# Nanobody substitutions against a DUF3303 domain-containing protein

The starting design was a 119-residue nanobody (VHH) set against a largely helical surface of a DUF3303 domain-containing protein.

Target sequence: MSLMDALFYWLQMKWVSSAHPDDEAARETLLFFAQILSEDHGLTSFEVSSMDAGKVHVTYLKFDGSSRTVWFDREAVEQLNREMFGSPDNGNDDSDEAEEEETV

Starting nanobody: QVQLVESGGGMVQPGGSLRLSCAASGFTISSSLMSWVRRAPGKGPEWVSYIFPPTDYALYADSVKGRFTISRDNAKNTLYLQMNSLKPEDTALYYCARERSLRYGMMYWGQGTQVTVSS

Predicted complex (target, then binder):
């Protein structure tokens, strides 16, 4: 699993687990991705360092002391949580632009 | 090249069951976040279920929870959706999707398989 994929799944599960603190399976899955990041990728720390309307920034520190900041599309991170557990109140939907991809 | 081929759709009466299949090629399904997405007539996409790699942790929309089960067979590189207790509102074109895996912008979907639930 690539570093970027593991960070993205960790973010998604961070939102899921935070929204449902009694979901033990979600917490176990969050910890599993955290373990991938620390053990397989050598990260000594990783955290959301900032968030704006469009982006979630993650800063991580490697075991060798190097540090990097990467970003993720905030809508992509939050979409899963919205679709599975989200608020029913916003009747507006701007999702008519689903991207259709072809068979190759 | 990434390719996803959905199959197993059809016509069924309310209360019936169907099993959808999604054959994947060009990537390993066990290392990707996979989903089932449906489009009912005149509606935008609705995410029905997700399955997380490699733990197989699954999420479901409230409208299908308890009736639908997502699963995968890593040996066949195939994703499944078992749909039980089908209702007319489940009528839609069902897509298998590989959720974003690189650089945050692109999903891949197949052509879809039609599910029609009517008496």
């Amino acid at each position: 699993m690539s570093l970027m994929d593991a960070l993205f799944y960790w973010l998604q599960m961070k939102w899921v687990s935070s929204a449902h603190p009694d979901d033990e399976a979600a917490r176990e899955t969050l910890l599993f991705f955290a373990q991938i990041l620390s053990e397989d990728h050598g990260l000594t720390s990783f955290e959301v360092s900032s968030m704006d309307a469009g982006k979630v920034h993650v800063t991580y520190l490697k075991f060798d002391g190097s540090s990097r900041t990467v970003w993720f599309d905030r809508e992509a991170v939050e979409q899963l949580n919205r679709e599975m557990f989200g608020s029913p109140d916003n009747g507006n939907d701007d999702s008519d632009e689903a991207e259709e991809e072809e068979t190759v | 090249q990434v390719q996803l081929v959905e199959s197993g759709g059809g016509m069924v009466q309310p209360g019936g069951s169907l099993r959808l299949s999604c054959a994947a090629s060009g990537f390993t399904i066990s290392s990707s976040l996979m989903s089932w997405v449906r489009r009912a007539p005149g509606k935008g996409p609705e995410w029905v279920s997700y399955i997380f790699p490699p733990t197989d942790y699954a999420l479901y929309a409230d409208s299908v929870k308890g009736r639908f089960t997502i699963s995968r067979d890593n040996a066949k590189n195939t994703l499944y959706l078992q749909m039980n207790s089908l209702k007319p509102e489940d009528t839609a074109l069902y897509y298998c999707a590989r959720e974003r895996s690189l650089r945050y912008g692109m999903m891949y979907w197949g052509q879809g398989t039609q599910v029609t639930v009517s008496s």

All structures and binding outcomes here were predicted by computer, and none was measured. Numbering is sequential along each chain and follows no antibody scheme.

CDR2 supplied most of the interface. Its F52 lay among target Y9, Q12, M13, F33 and L80, while its Y50 and L59 shared target L80 and M84. Binder P53 met target M1 and Y9, binder P54 and T55 rested on target F32, and binder Y57 hydrogen-bonded to target D23. Around this loop, L33 of CDR1 touched target Y9, framework W47 touched target E83, and CDR3 reached target D5, F72, D73 and A76.

Each mutant placed substitutions in the baseline, the best nanobody so far, and was compared with it.

## 1. L33I/R103G

L33 in CDR1 lay against target Y9 and shared a backbone hydrogen bond with it, while R103 in CDR3 had no stable partner. The pair was predicted to weaken binding and was dropped. The mutant could not be placed reliably, so contacts offered no explanation.

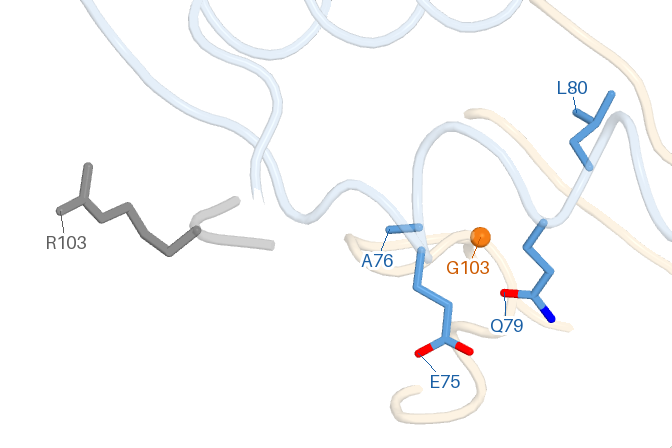
R103G overlaid on the baseline pose near target E75, A76, Q79 and L80, with the old side chain gray, the new residue orange and the target blue. Only one of the repeated predictions is pictured each time, with dashes for its possible hydrogen bonds; the text goes by what most predictions agree on, which may be fewer bonds.

## 2. Y57F/R100E

Y57 in CDR2 touched target M13, A25, A26 and T29 and hydrogen-bonded to D23. R100 in CDR3 formed a salt bridge with target D73 and touched A76. The substitutions were predicted to be tolerated, with no clear gain, so the baseline stayed.

In a shifted pose, F57 met target T29 and F32, E100 had no lasting contact, and binder K65 paired with target D23. The new contacts may have offset those lost.

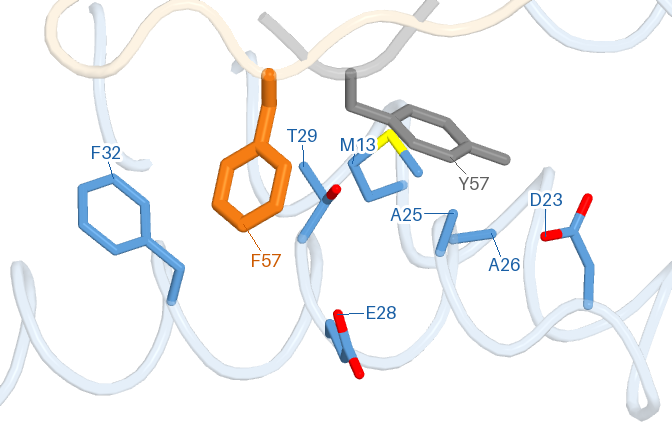
Y57F among target M13, D23, T29 and F32.

## 3. P53Y/S101F

P53 in CDR2 sat against target M1 and Y9, and S101 in CDR3 against target D5. Introducing two aromatic rings was expected to hurt, and neither was kept. No dependable pose emerged. Crowding was plausible but could not be assigned to either site.

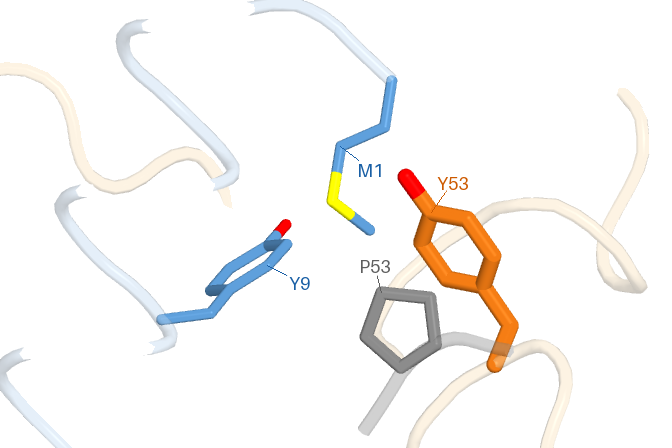
P53Y beside target M1 and Y9.

## 4. F52L/Y57F

Within CDR2, F52 contacted target Y9, Q12, M13, F33 and L80, and Y57 lay by target M13 and T29, hydrogen-bonded to D23. This mutant was predicted to impair binding and was set aside. Its placement was uncertain, leaving each substitution's role unresolved.

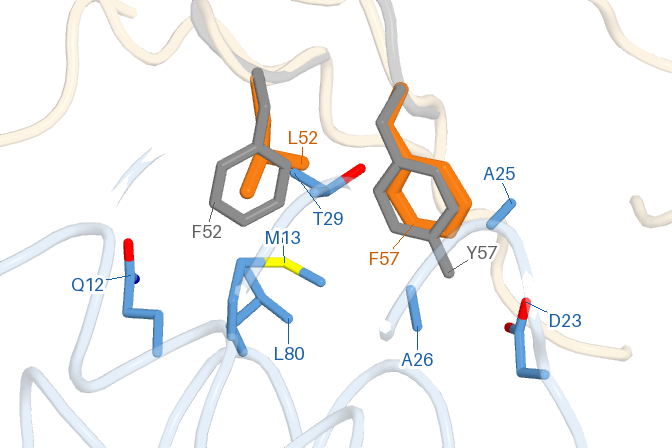
F52L and Y57F overlaid on the baseline pose near target Q12, M13, D23, T29 and L80.

## 5. P54L/R100Q

P54 in CDR2 rested on target F32, while R100 in CDR3 paired with target D73 and touched A76. The combination was predicted to strengthen binding greatly and became the baseline.

The pose moved, with L54 spanning target M1 and F32 and binder L33 gaining target L80. Q100 only grazed target F8, so the salt bridge appeared dispensable. Leucine's longer reach may have covered more nonpolar surface, although neither substitution was tested alone.

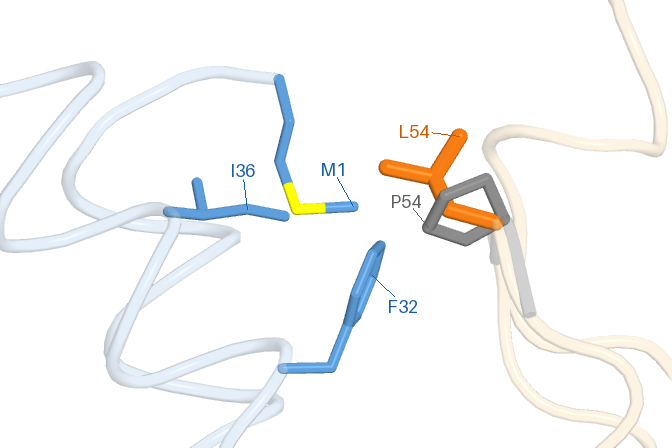
P54L beside target M1, F32 and I36.

## 6. Y50L/R103H

Y50 in CDR2 covered target L80 and M84, and R103 in CDR3 still lacked a consistent contact. The mutant was predicted to be highly damaging and was discarded.

L50 retained only target L80, H103 found no partner, and binder L59 lost target F85. Thinner packing over this hydrophobic patch was a possible cause.

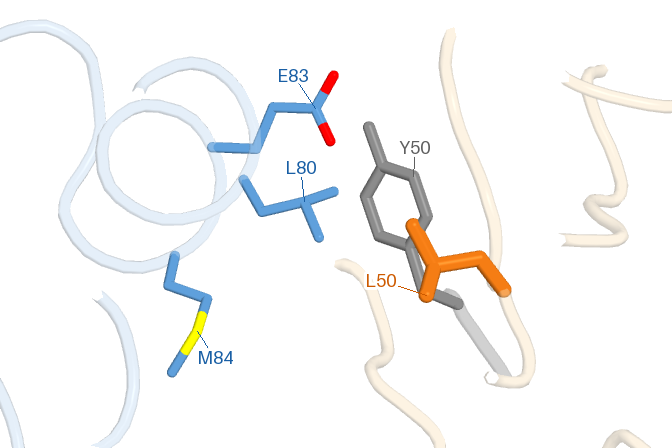
Y50L near target L80, E83 and M84.

## 7. F52R

The CDR2 ring of F52 now sat among target Q12, M13, F33 and L80. Arginine was predicted to weaken binding severely, so F52 stayed. There was no trustworthy pose to inspect, but burying a charge among mostly nonpolar side chains would probably be costly.

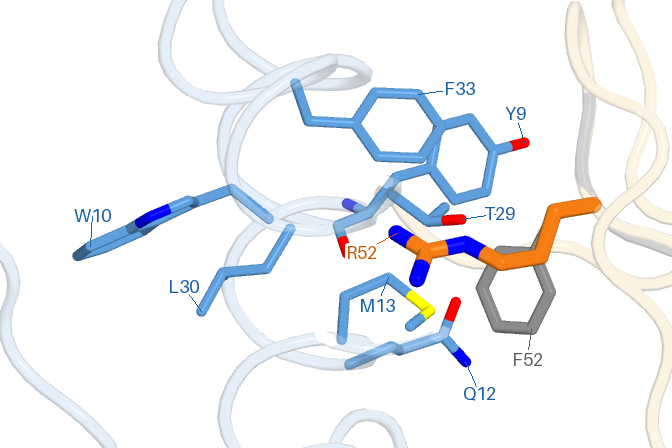
F52R overlaid on the baseline pose among target Y9, Q12, M13 and F33.

## 8. L33Q/L59K

L33 in CDR1 touched target Y9 and L80, and L59 in CDR2 touched target V16, L80, M84 and F85. The pair was expected to hurt badly and was not retained. The complex could not be modelled with confidence. Both substitutions brought polar groups to hydrophobic contacts, and either could have been responsible.

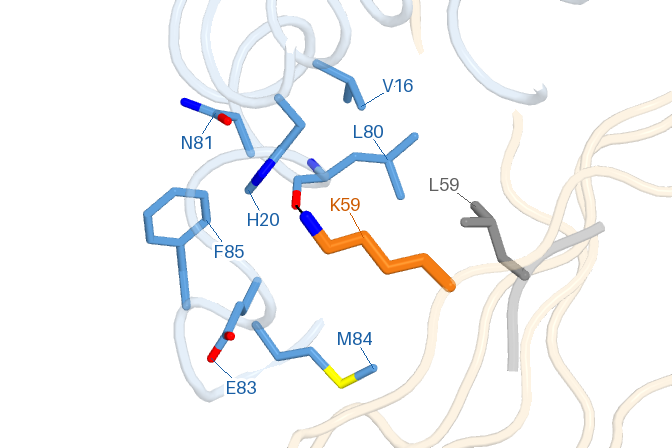
L59K among target V16, L80, E83, M84 and F85.

## 9. F52L

This mutant changed only F52, the CDR2 contact with target Q12, M13, F33 and L80. It was predicted to impair binding sharply, and the baseline held.

L52 still reached target M13, F33 and L80 but missed Q12, and binder L59 lost target V16. Hydrophobicity alone seemed insufficient, probably because the site suited a broad, flat ring.

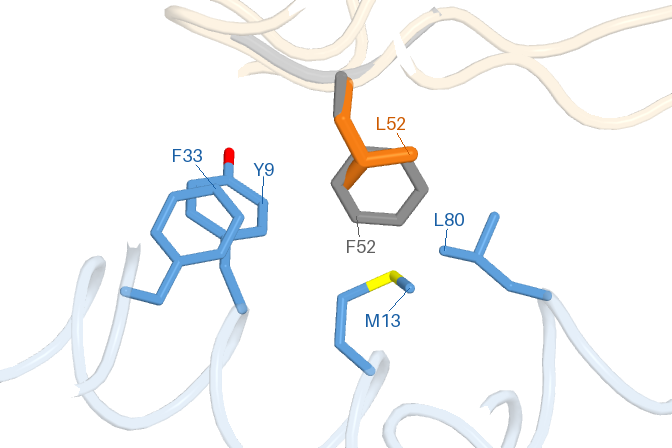
F52L near target Y9, M13, F33 and L80, with the baseline nanobody overlaid on the mutant pose.

## 10. Y50L

Y50, lying over target L80 and M84, was replaced with R103 left intact. The substitution was predicted to be very damaging and was dropped.

L50 touched both target residues, and binder W47 gained target M84, although binder L33 lost target L80. These modest changes did not explain so large a penalty, but Y50L evidently needed no help from R103H to cause one.

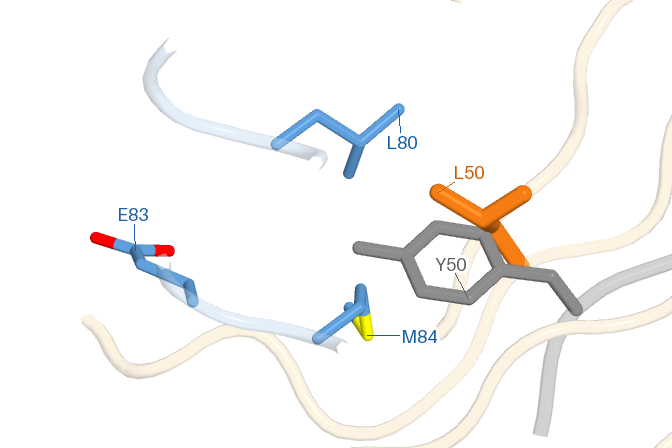
Y50L beside target L80, E83 and M84.

## 11. P53V

P53 in CDR2 was tucked against target M1, Y9 and F33. A large loss of binding strength was predicted for valine, so proline remained.

V53 kept target Y9 and F33 but lost M1, while binder Y57 added packing against target D23. Proline's compact ring may have both fitted this space and held the loop in shape.

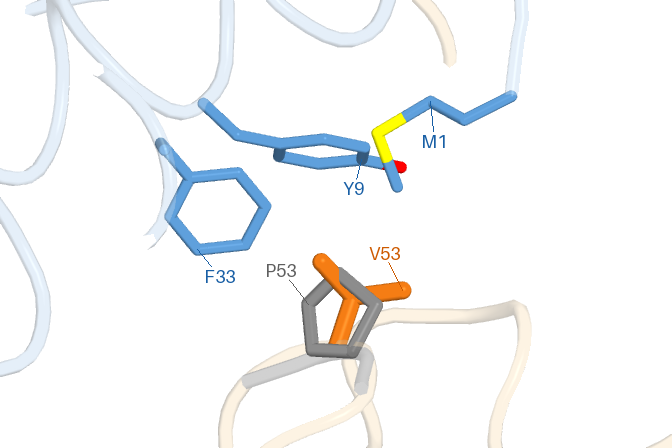
P53V among target M1, Y9 and F33.

## 12. Y57F

Y57 in CDR2 lay along target M13, V16, A25, A26 and T29 and hydrogen-bonded to D23. Removing its hydroxyl was predicted to improve binding, and the baseline became P54L/Y57F/R100Q.

F57 moved to target E28, T29 and F32 as the pose shifted. Binder W47 and Y50 both gained hydrogen bonds to target E83, which may have outweighed the lost D23 bond and some lost packing at binder L33, F52 and P53.

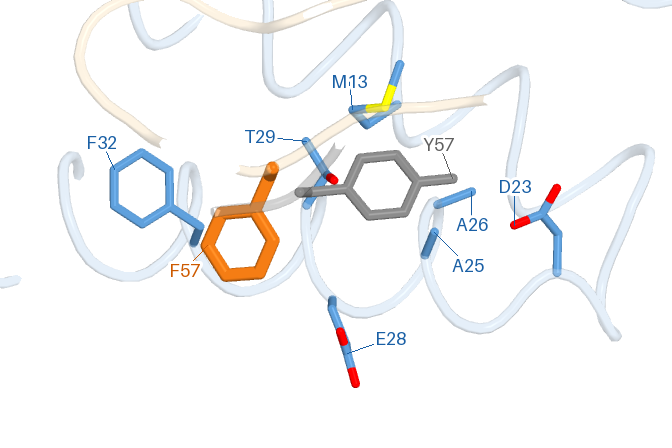
Y57F with target D23, E28, T29 and F32.

## 13. L102P

L102 in CDR3 occupied a patch formed by target M4, F8 and F72. Proline was predicted to weaken binding, and the baseline was unchanged.

P102 kept those partners and added target D5, while binder Q100 reached target A76 and hydrogen-bonded to Q79. Binder F52 lost target Y9, but overall the contacts did not clearly explain the decline.

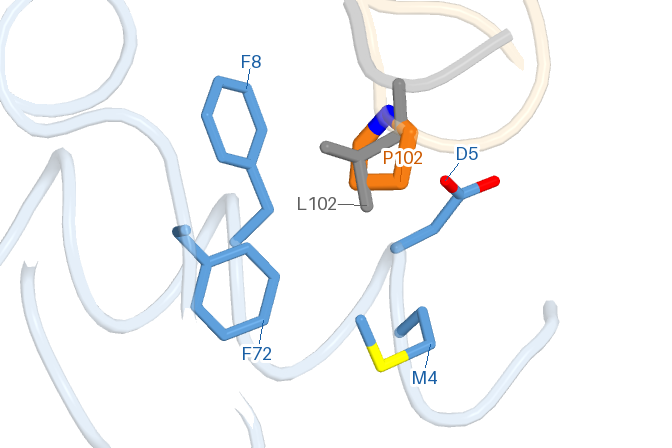
L102P among target M4, D5, F8 and F72.

## 14. Y50V/E99V

Y50 in CDR2 covered target L80 and M84 and hydrogen-bonded to E83, whose negative charge lay close to that of E99 in CDR3. The two valines were expected to hurt considerably and were rejected.

No reliable pose was obtained. Losing the tyrosine may have outweighed any relief of repulsion, consistent with Y50L, but E99V was not tested separately.

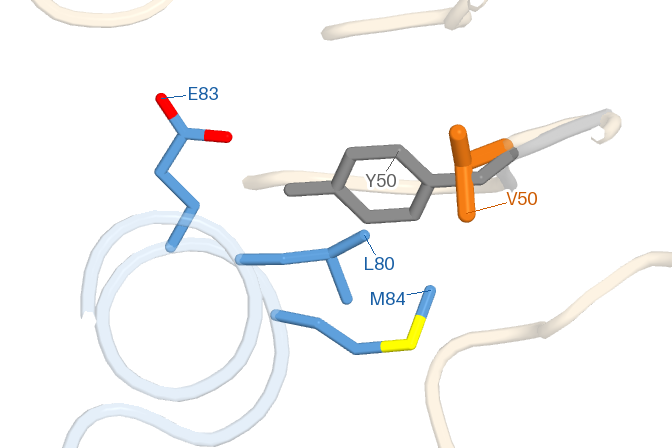
Y50V overlaid on the baseline pose near target L80, E83 and M84.

## 15. Q100E

Q100 in CDR3 only brushed target Q79. Exchanging its amide for a carboxylate was predicted to impair binding, so glutamine was kept.

E100 made no persistent contact, and in the altered pose binder W47 and Y50 lost their hydrogen bonds to target E83, despite some new CDR2 packing. Another negative charge may have been unfavorable facing a target surface bearing D73 and E83.

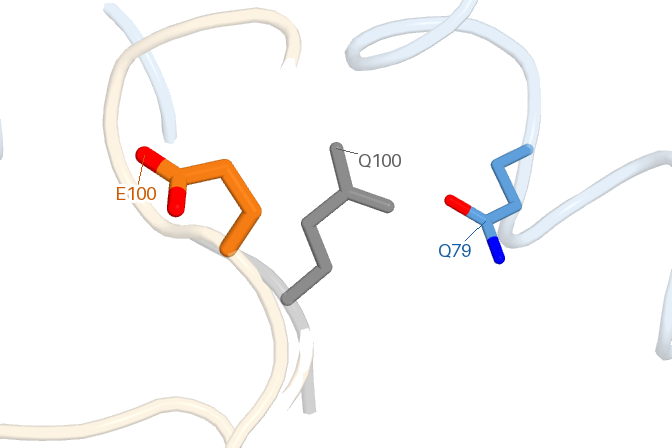
Q100E beside target Q79.

## 16. F52V/L102Y

F52 in CDR2 touched target Y9, M13, T29, F33 and L80, and L102 in CDR3 touched target M4, F8 and F72. The mutant was predicted to be severely damaging and was not carried forward.

V52 reached only target F33, whereas Y102 kept its patch and added target D5. The pose shifted, breaking the hydrogen bonds to target E83 and a salt bridge from binder R103 to target D5. An underfilled site at position 52 was a likely contributor, as with F52L.

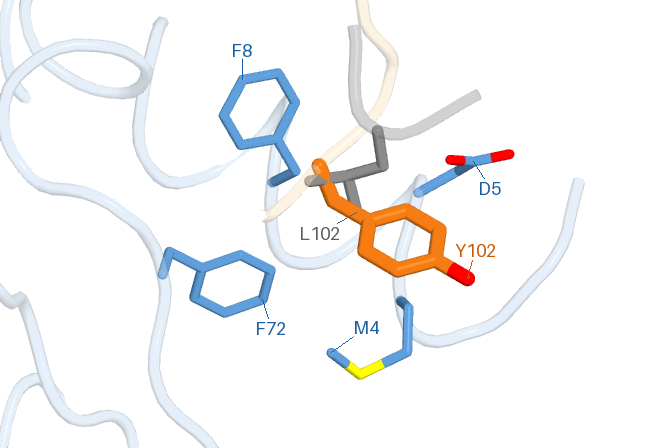
L102Y among target M4, D5, F8 and F72.

## 17. F57Y/L102P

F57 in CDR2 lay on target E28, T29 and F32, and L102 in CDR3 on target M4, F8 and F72. Together the substitutions were predicted to be highly advantageous, making P54L/R100Q/L102P the baseline.

Y57 returned to target M13, V16, A25, A26 and T29 and regained its hydrogen bond to D23. P102 added target D5 to leucine's contacts. Binder L33, F52 and P53 recovered target L80, Q12 and F33, respectively, while the hydrogen bonds to target E83 disappeared.

Each substitution had been unfavorable without the other, judging by mutants 12 and 13. A proline-stiffened CDR3 may have suited the pose adopted with Y57 better than the one adopted with F57.

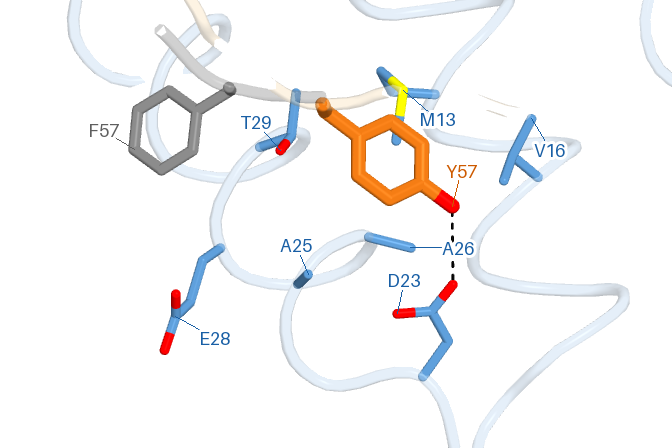
F57Y among target M13, V16, D23, A25, A26 and T29.

## 18. P53D

P53 in CDR2 again contacted target M1, Y9 and F33. Aspartate was predicted to weaken binding greatly and was discarded.

D53 retained only target Y9, and binder L33, F52 and Y57 lost target L80, Q12 and V16, respectively. A charge probably fitted poorly here, though the valine result suggested that losing proline's shape also mattered.

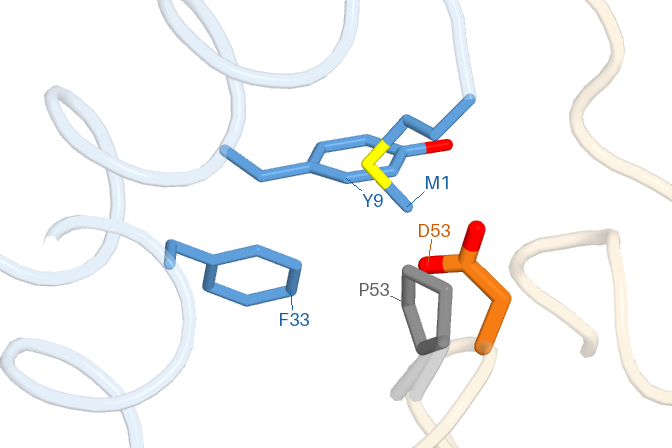
P53D beside target M1, Y9 and F33.

## The best design and what the target favored

Mutant 17 ranked best overall. It differed from the start by P54L/R100Q/L102P and was predicted to bind far better.

Final nanobody: QVQLVESGGGMVQPGGSLRLSCAASGFTISSSLMSWVRRAPGKGPEWVSYIFPLTDYALYADSVKGRFTISRDNAKNTLYLQMNSLKPEDTALYYCAREQSPRYGMMYWGQGTQVTVSS

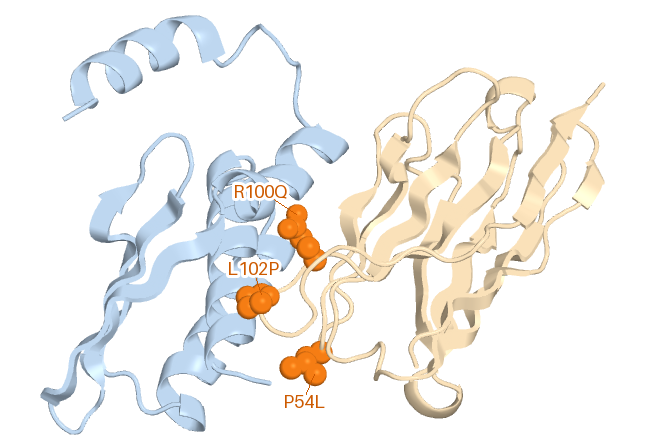
The whole final complex, with the target pale blue, the binder pale orange and the side chains that differ from the start as orange spheres.

The predictions favored an aromatic, hydrophobic CDR2 against the target's helices. The clearest preferences were for binder F52 among target M13, F33 and L80, binder Y50 over target L80 and M84, and binder P53 against target M1, Y9 and F33. Binder leucines 33, 54 and 59 extended this nonpolar surface, although their evidence came only from paired substitutions.

At the edges, the predictions favored binder Y57, hydrogen-bonded to target D23, together with binder P102 on target M4, F8 and F72. With leucine at 102, phenylalanine was preferred at 57, so these positions were best judged together. At binder position 100, neutral glutamine, which ended up hydrogen-bonded to target Q79, was favored over glutamate.

The changes to avoid, by these predictions, were smaller aliphatic side chains at binder 50 or 52, replacement of P53, and charges within the hydrophobic center of the interface.